The surface our binder covers is a set of strands and the loops beside them, where exposed hydrophobic side chains lie among several arginines. It belongs to a CENP-V/GFA domain-containing protein from Micrococcales, and our sequence may be just one domain of that protein.

Here is the target: MPTFIHTKPRARKAHTCCCCGRTIHPGEAYTRGVGLDRGAGAWTYRRCAHCAVAVGYVSGLTTAEEFEDRDLIETWEPDGIAENQVRRNVLQAQWRTPTGVLVPVPVLLHEDPAQPWRPTGIHIPLELL

And here is the starting design, a 90-residue minibinder: MSERDRRRADRAFEGVKRLLIELDGTPDSADAARRARFDAGVAETNRLIAEMRRLASQAPPSEDRDWVLFVANHFAKEVAEIEAEFYANN

This is the structural model for those sequences.
Amino acid sequence: MPTFIHTKPRARKAHTCCCCGRTIHPGEAYTRGVGLDRGAGAWTYRRCAHCAVAVGYVSGLTTAEEFEDRDLIETWEPDGIAENQVRRNVLQAQWRTPTGVLVPVPVLLHEDPAQPWRPTGIHIPLELL
Amino acid sequence: MSERDRRRADRAFEGVKRLLIELDGTPDSADAARRARFDAGVAETNRLIAEMRRLASQAPPSEDRDWVLFVANHFAKEVAEIEAEFYANN
């Protein structure tokens, strides 16, 4: 099993999100990970905050253990408008409006009182723009 | 690697993991005390990496020895990047 070391730093220089491909600008909070596996070696990956939430949500919907972030999102079958907006942003819009404004980080919904730890949805809170 | 040396390498590995998280989270706009704490953290991390390398270098060839050395070298690159980024912003 791979070992992972995850941090959530603020970017000190520009980075590229490994999922959506957008620039992570200096000052942005993002997810940085280091994977260590005897079979695969070592690797470092960086997700923008938006894709970290999206990948976390979608990976919880599958039992597949070895997905690259973008492949995970490409194979996901979103349900409804909100999830389709998330998928489109990862694959095409890179979390920007048509005028170039970065949208807010998506939020998870927890609407099942029987399983309050388990998200039931994800959406982009555009009202916060 | 001997069982004793594997345990020592594992302790150093876990120490490096903890320190990398702390170092990566250090605020950019640091006063002199925060810079000193960061520098001390880098020094301790490098000491633990050197311990991993020393244990590997003393061991006869093995998959465990090779893995310890590989991880130590990767951690050295990670620490160097964190340090370079920290001082690029101060």
């Amino acid at each position: 099993m791979p070992t992972f070391i995850h941090t959530k730093p603020r970017a000190r220089k520009a980075h590229t999100c490994c999922c959506c491909g957008r620039t992570i600008h200096p000052g942005e909070a993002y997810t940085r990970g280091v994977g260590l596996d005897r079979g695969a070696g070592a690797w470092t990956y960086r997700r923008c905050a938006h894709c970290a939430v999206a990948v976390g949500y979608v990976s919880g919907l599958t039992t597949a253990e070895e997905f690259e972030d973008r492949d995970l999102i490409e194979t996901w079958e979103p349900d409804g408008i909100a999830e389709n907006q998330v998928r489109r942003n990862v694959l095409q819009a890179q979390w920007r409006t048509p005028t170039g404004v970065l949208v807010p980080v998506p939020v998870l919904l927890h609407e099942d009182p029987a399983q309050p730890w388990r998200p039931t949805g994800i959406h982009i809170p555009l009202e916060l723009l | 690697m001997s069982e004793r040396d594997r345990r020592r390498a594992d302790r150093a590995f876990e120490g490096v993991k903890r320190l990398l998280i702390e170092l990566d989270g250090t605020p950019d706009s640091a006063d002199a005390a925060r810079r000193a704490r960061f520098d001390a953290g880098v020094a301790e991390t490098n000491r633990l990496i050197a311990e991993m390398r020393r244990l590997a270098s003393q061991a006869p060839p093995s998959e465990d020895r090779d893995w310890v050395l590989f991880v130590a070298n990767h951690f050295a690159k990670e620490v160097a990047e964190i340090e370079a980024e920290f001082y690029a912003n101060n």

Every structure and effect I describe comes from computational prediction, and real binding may differ.

The binder's first helix lies against the target's Ile5, Thr7 and Leu36, the following loop meets Arg12, and the third helix runs from Arg38 past Ala42 and Thr44 back to Arg12. Each round changes the best design so far, which I call the parent. Mutations are always in the binder.

We begin with glutamine in place of Asp24, and predicted affinity falls. The aspartate, in the first helix, hydrogen-bonds to the target's Thr7, rests against Pro9 and forms a salt bridge with Arg32. Glutamine is longer and uncharged, and the model cannot place this variant reliably. We keep the aspartate.

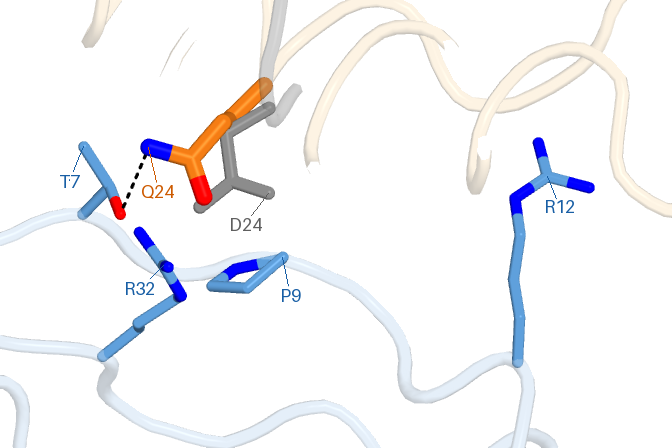
Glutamine in place of Asp24 near the target's Thr7, Pro9, Arg12 and Arg32, with the old side chain gray, the new one orange and target residues blue. Only one of the repeated predictions is pictured each time, with dashes for its possible hydrogen bonds; some don't hold up in repeat predictions, and the text doesn't count them.

Next comes serine in place of Glu85, which scores far below the parent. This glutamate, late in the third helix, lies against the target's Arg12. Serine offers neither its reach nor its negative charge, which may be why no dependable binding arrangement emerges.

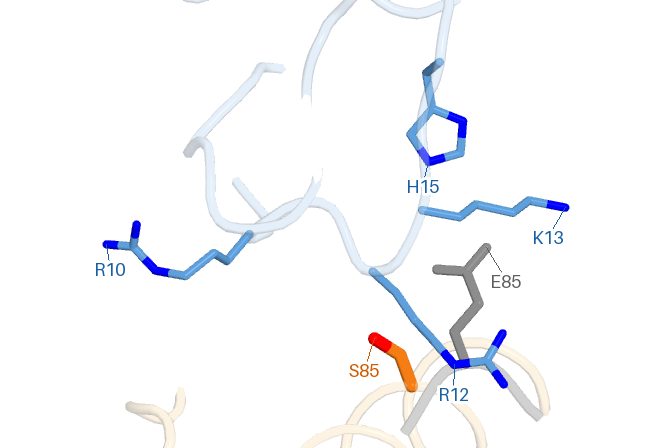
Serine in place of Glu85, with the target's Arg10, Arg12, Lys13 and His15.

With glycine in place of Asp64, the design is predicted to bind more weakly. At the other end of the third helix, Asp64 pairs with the target's Arg38. Glycine cannot make that salt bridge and tends to loosen helices, and the binder's position becomes uncertain.

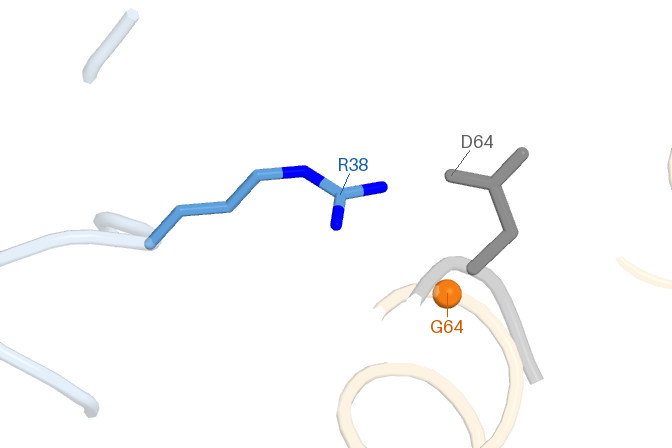
Glycine in place of Asp64, beside the target's Arg38.

Phenylalanine in place of Asp64 is predicted to be very damaging. Again the complex is poorly defined. An aromatic ring can stack on arginine, but both substitutions suggest that the target's Arg38 is better served by an acid.

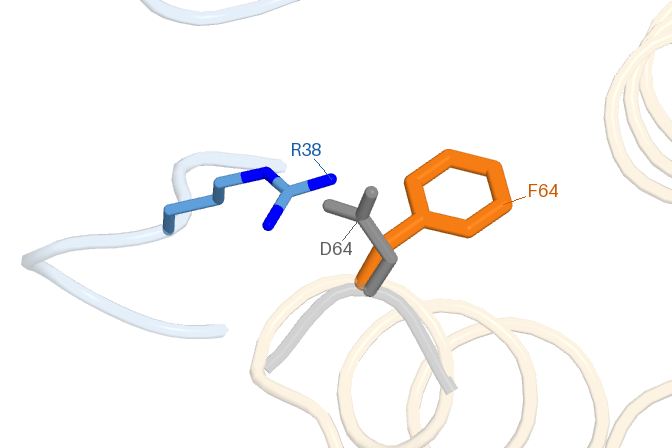
Phenylalanine in place of Asp64, laid onto the earlier design's pose near the target's Arg38.

Now take arginine in place of Glu85: predicted affinity falls sharply. Where an acid lay against the target's Arg12, we have put another positive charge. Repulsion is plausible, though the model offers no trustworthy geometry to check.

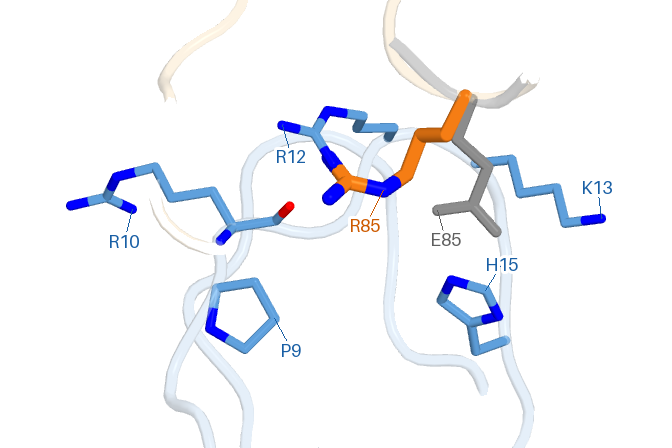
Arginine in place of Glu85, overlaid on the earlier pose with the target's Pro9, Arg10, Arg12, Lys13 and His15.

Glutamate in place of Asp24 scores below the parent. The charge survives, yet the binder no longer docks with any certainty. Since glutamine is equally long, I infer that reaching the target's Thr7 and Arg32 together calls for the shorter aspartate.

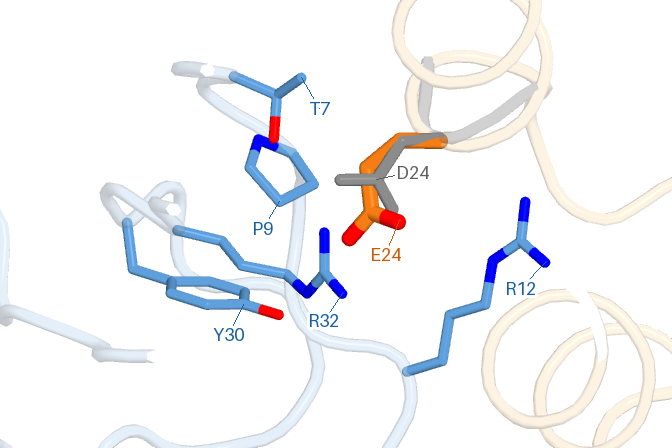
Glutamate in place of Asp24, among the target's Thr7, Pro9, Arg12, Tyr30 and Arg32.

With isoleucine in place of Thr26, the modelled interface improves. This loop residue hydrogen-bonds to the target's Arg12 through its backbone, before and after. Now the binder's Leu23 and Pro27 make backbone bonds to that arginine too, and its Ile82 meets the target's Arg32, although Glu81 loses its salt bridge there. A more hydrophobic side chain may settle the loop into a useful shape. This becomes the parent.

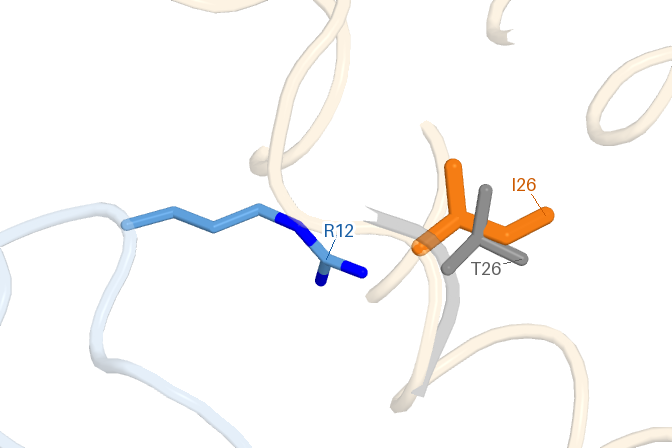
Isoleucine in place of Thr26, next to the target's Arg12.

The next round combines arginine in place of Lys17 with histidine in place of Phe75, and the modelled interface deteriorates. Arginine preserves the first helix's contact with the target's Ile5. In the third helix, phenylalanine covered both Ile5 and Leu36, whereas histidine reaches only Leu36. A more polar ring may suit that hydrophobic patch less well, but we cannot separate the two mutations.

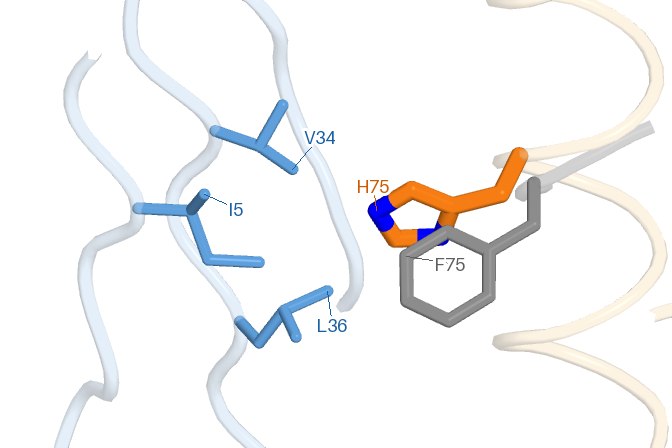
Histidine in place of Phe75, facing the target's Ile5, Val34 and Leu36.

Leucine in place of Glu85 is predicted to bind much more weakly. In this parent, the glutamate lies along the target's Arg12 and Lys13 and forms a salt bridge with Arg46. Leucine supplies bulk without charge, and no convincing complex results. Taken with serine and arginine, this points to a need for negative charge.

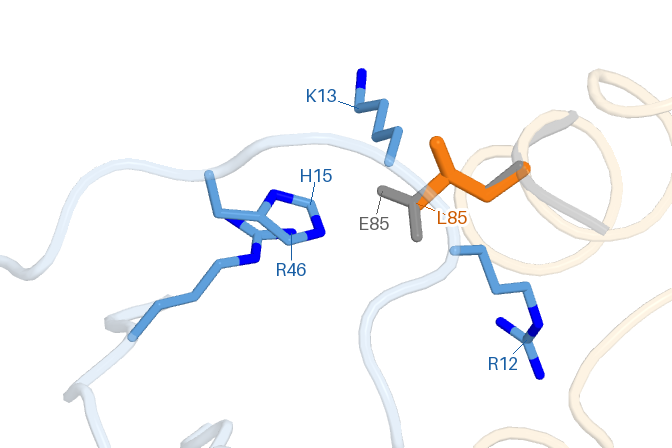
Leucine in place of Glu85, superimposed on the earlier pose with the target's Arg12, Lys13, His15 and Arg46.

For glutamine in place of Ile26, predicted affinity falls steeply. Its own backbone bond to the target's Arg12 remains, but the binder's Leu23 and Phe86 lose their hold on that residue. A polar side chain here seems to support the neighboring contacts poorly.

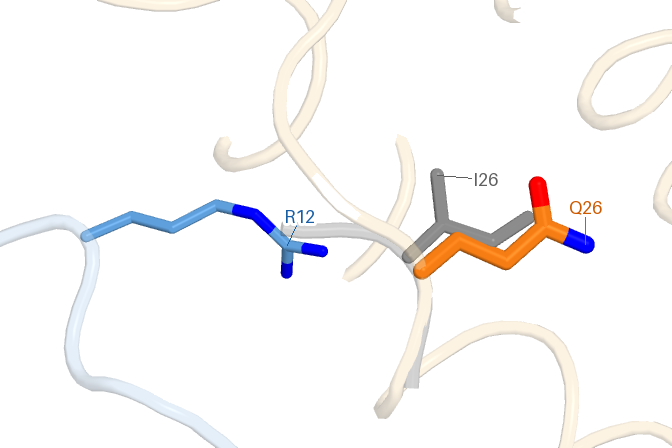
Glutamine in place of Ile26, near the target's Arg12.

Together, glutamate in place of Gly25 and tryptophan in place of Phe86 are predicted to be advantageous. The glycine, ending the first helix, had no lasting contact. Glutamate lies against the target's Thr7 and Lys8 and hydrogen-bonds to the Lys8 backbone. Tryptophan only grazes the target's Arg12, where phenylalanine sat more snugly, but the binder's Asp28 and Asn89 now engage that arginine. Some contacts go, including Glu85's bridge to the target's Arg46. This round alone cannot divide the credit, and both mutations carry forward.

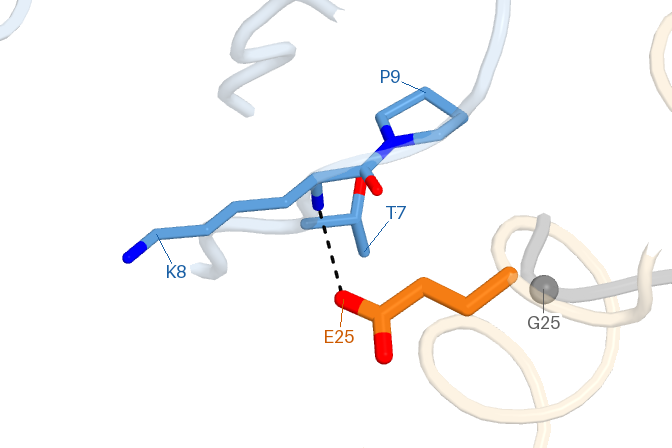
Glutamate in place of Gly25, alongside the target's Thr7, Lys8 and Pro9.

Then we have glutamate in place of His74 with glutamine in place of Ile82, a pair that scores far below the parent. Locally, these third-helix positions change little: 74 still meets the target's Ala42, and 82 remains at the fringe of Arg32. But the whole binder shifts. Its Ile21 leaves the target's Ile5, and Asp24 gives up Thr7 for Arg46. The new contacts apparently do not compensate, and either mutation could be responsible.

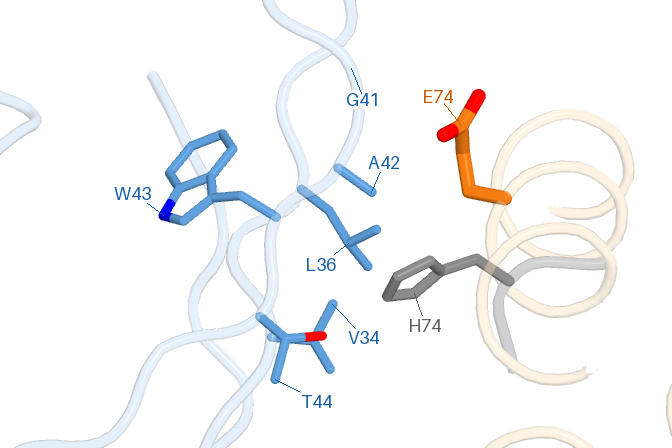
Glutamate in place of His74, with the target's Val34, Leu36, Gly41, Ala42, Trp43 and Thr44.

Arginine in place of Glu25 is predicted to be highly damaging. The contacts with the target's Thr7 and Lys8 disappear, and arginine finds no stable partner. Its positive charge is probably unwelcome beside that lysine.

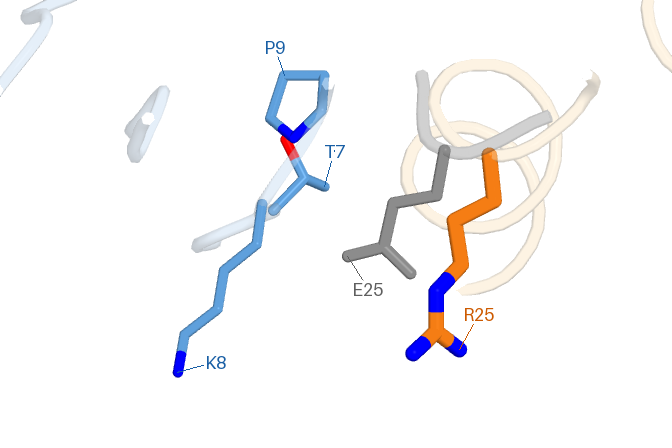
Arginine in place of Glu25, near the target's Thr7, Lys8 and Pro9.

When arginine in place of Lys17 accompanies aspartate in place of Phe75, the modelled interface deteriorates badly. Both original residues touched the target's Ile5, the phenylalanine also covered Leu36, and now the binder cannot be placed reliably. Burying a charge against those side chains should be costly, though the arginine's share remains unknown.

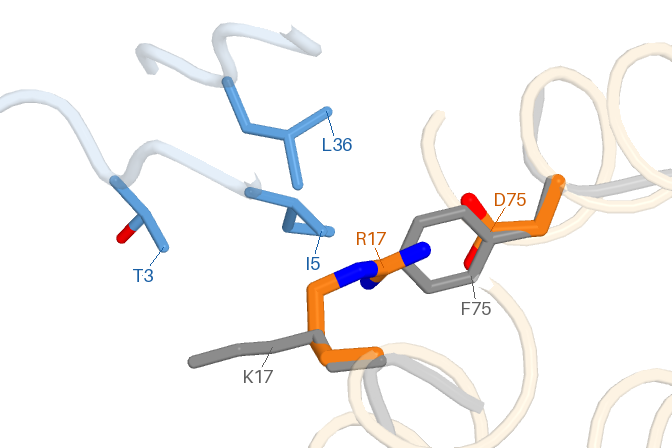
Arginine in place of Lys17 and aspartate in place of Phe75, set onto the earlier pose with the target's Thr3, Ile5 and Leu36.

With glutamine in place of Glu25, the design is predicted to bind more weakly. Glutamine has nearly the same shape, yet it only brushes the target's Lys8 and loses the backbone hydrogen bond. Alongside the arginine result, this suggests that the negative charge itself matters.

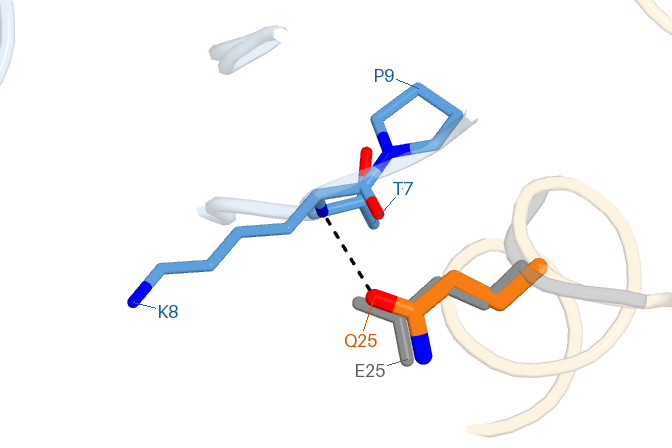
Glutamine in place of Glu25, beside the target's Thr7, Lys8 and Pro9.

Put threonine in place of Phe70, and predicted affinity rises. The ring, in the third helix, rested on the target's Gly41 and Ala42, while threonine makes no persistent contact. However, the binder's His74 now meets the target's Trp43 and hydrogen-bonds to Thr44, and Glu78 reaches Val34. Removing bulk may let the helix sit better against the strands. We carry the threonine forward.

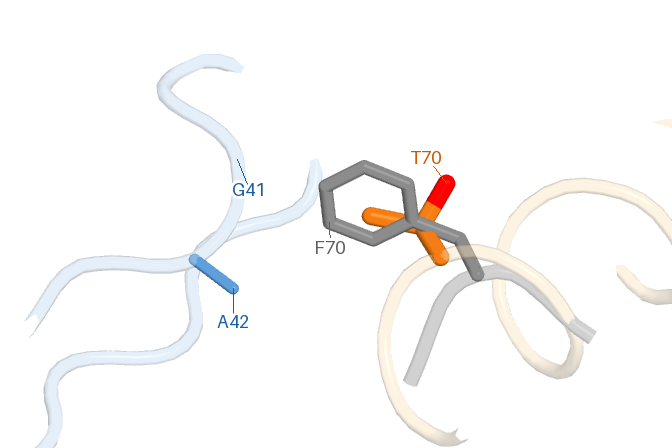
Threonine in place of Phe70, opposite the target's Gly41 and Ala42.

Isoleucine in place of Leu23 scores above the parent. Both side chains, near the end of the first helix, are only marginally in contact with the target's Arg12. What changes is nearby: the binder's Asp24 gains a backbone hydrogen bond and a salt bridge to that arginine, and Asp28 closes against it, while Ile82 leaves the target's Arg32. The benefit looks indirect, and this is our new parent.

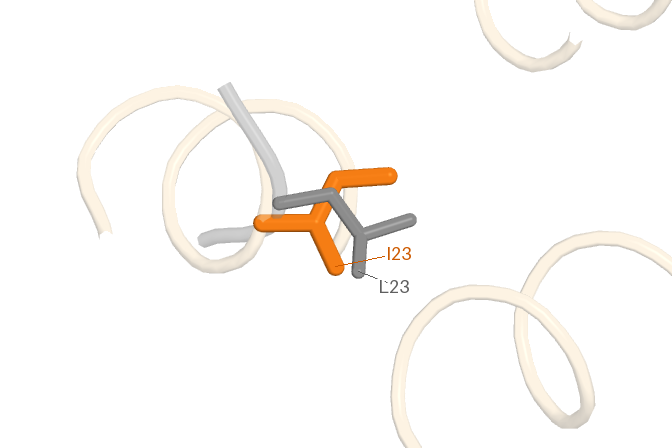
Isoleucine in place of Leu23, with no target residue close enough to draw.

Leucine in place of Ile26 is predicted to be tolerated, scoring about level with the parent. Its backbone bond to the target's Arg12 persists. The binder's Ile21, Asp24 and Asp28 lose some contacts, so contacts alone don't explain the tie. It does fit a preference for a hydrophobic residue here, and we keep isoleucine.

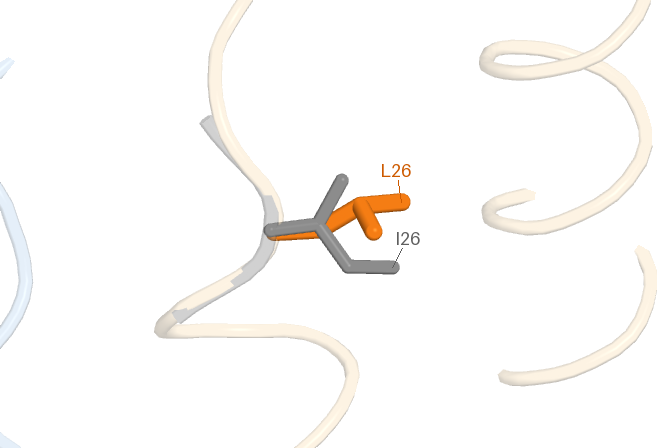
Leucine in place of Ile26, with no target residue near enough to show.

The best design, then, carries Ile23, Glu25, Ile26, Thr70 and Trp86. It scores far above the start, and its predicted interface is well defined.

Here is its sequence: MSERDRRRADRAFEGVKRLLIEIDEIPDSADAARRARFDAGVAETNRLIAEMRRLASQAPPSEDRDWVLTVANHFAKEVAEIEAEWYANN

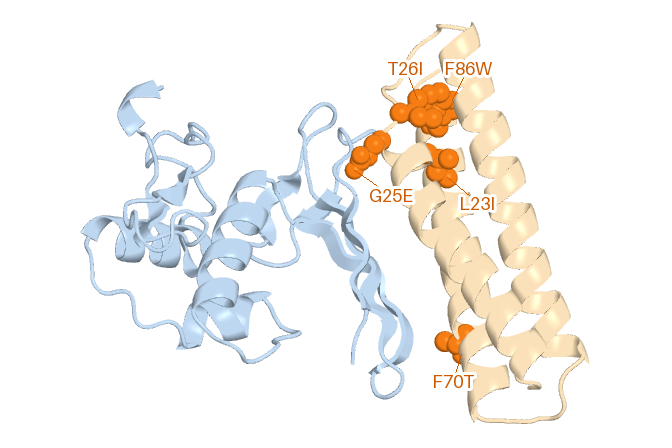
The whole final complex, with the target pale blue, the binder pale orange and side chains that differ from the start as orange spheres.

So what does this target want? The predictions favor hydrophobic cover for its Ile5 and Leu36, supplied by the binder's Phe13, Ile21, Trp67, Val71 and Phe75. Around that patch they favor acids: a short aspartate at binder position 24 for the target's Thr7, Arg12 and Arg32, glutamate at 25 for Lys8, aspartate at 64 for Arg38, and glutamate at 85 for Arg12 and its basic neighbors.

They also favor a binder loop that offers its backbone to the target's Arg12, with isoleucine at 23 and isoleucine or leucine at 26. At 70, threonine is preferred to phenylalanine, apparently helping the binder's His74 and Glu78 meet the strands. The changes they discourage are removing or reversing those negative charges, lengthening Asp24 and making position 26 polar. With less certainty, since those mutations came in pairs, they also discourage polar replacements for Phe75 and Ile82, or an acid at 74.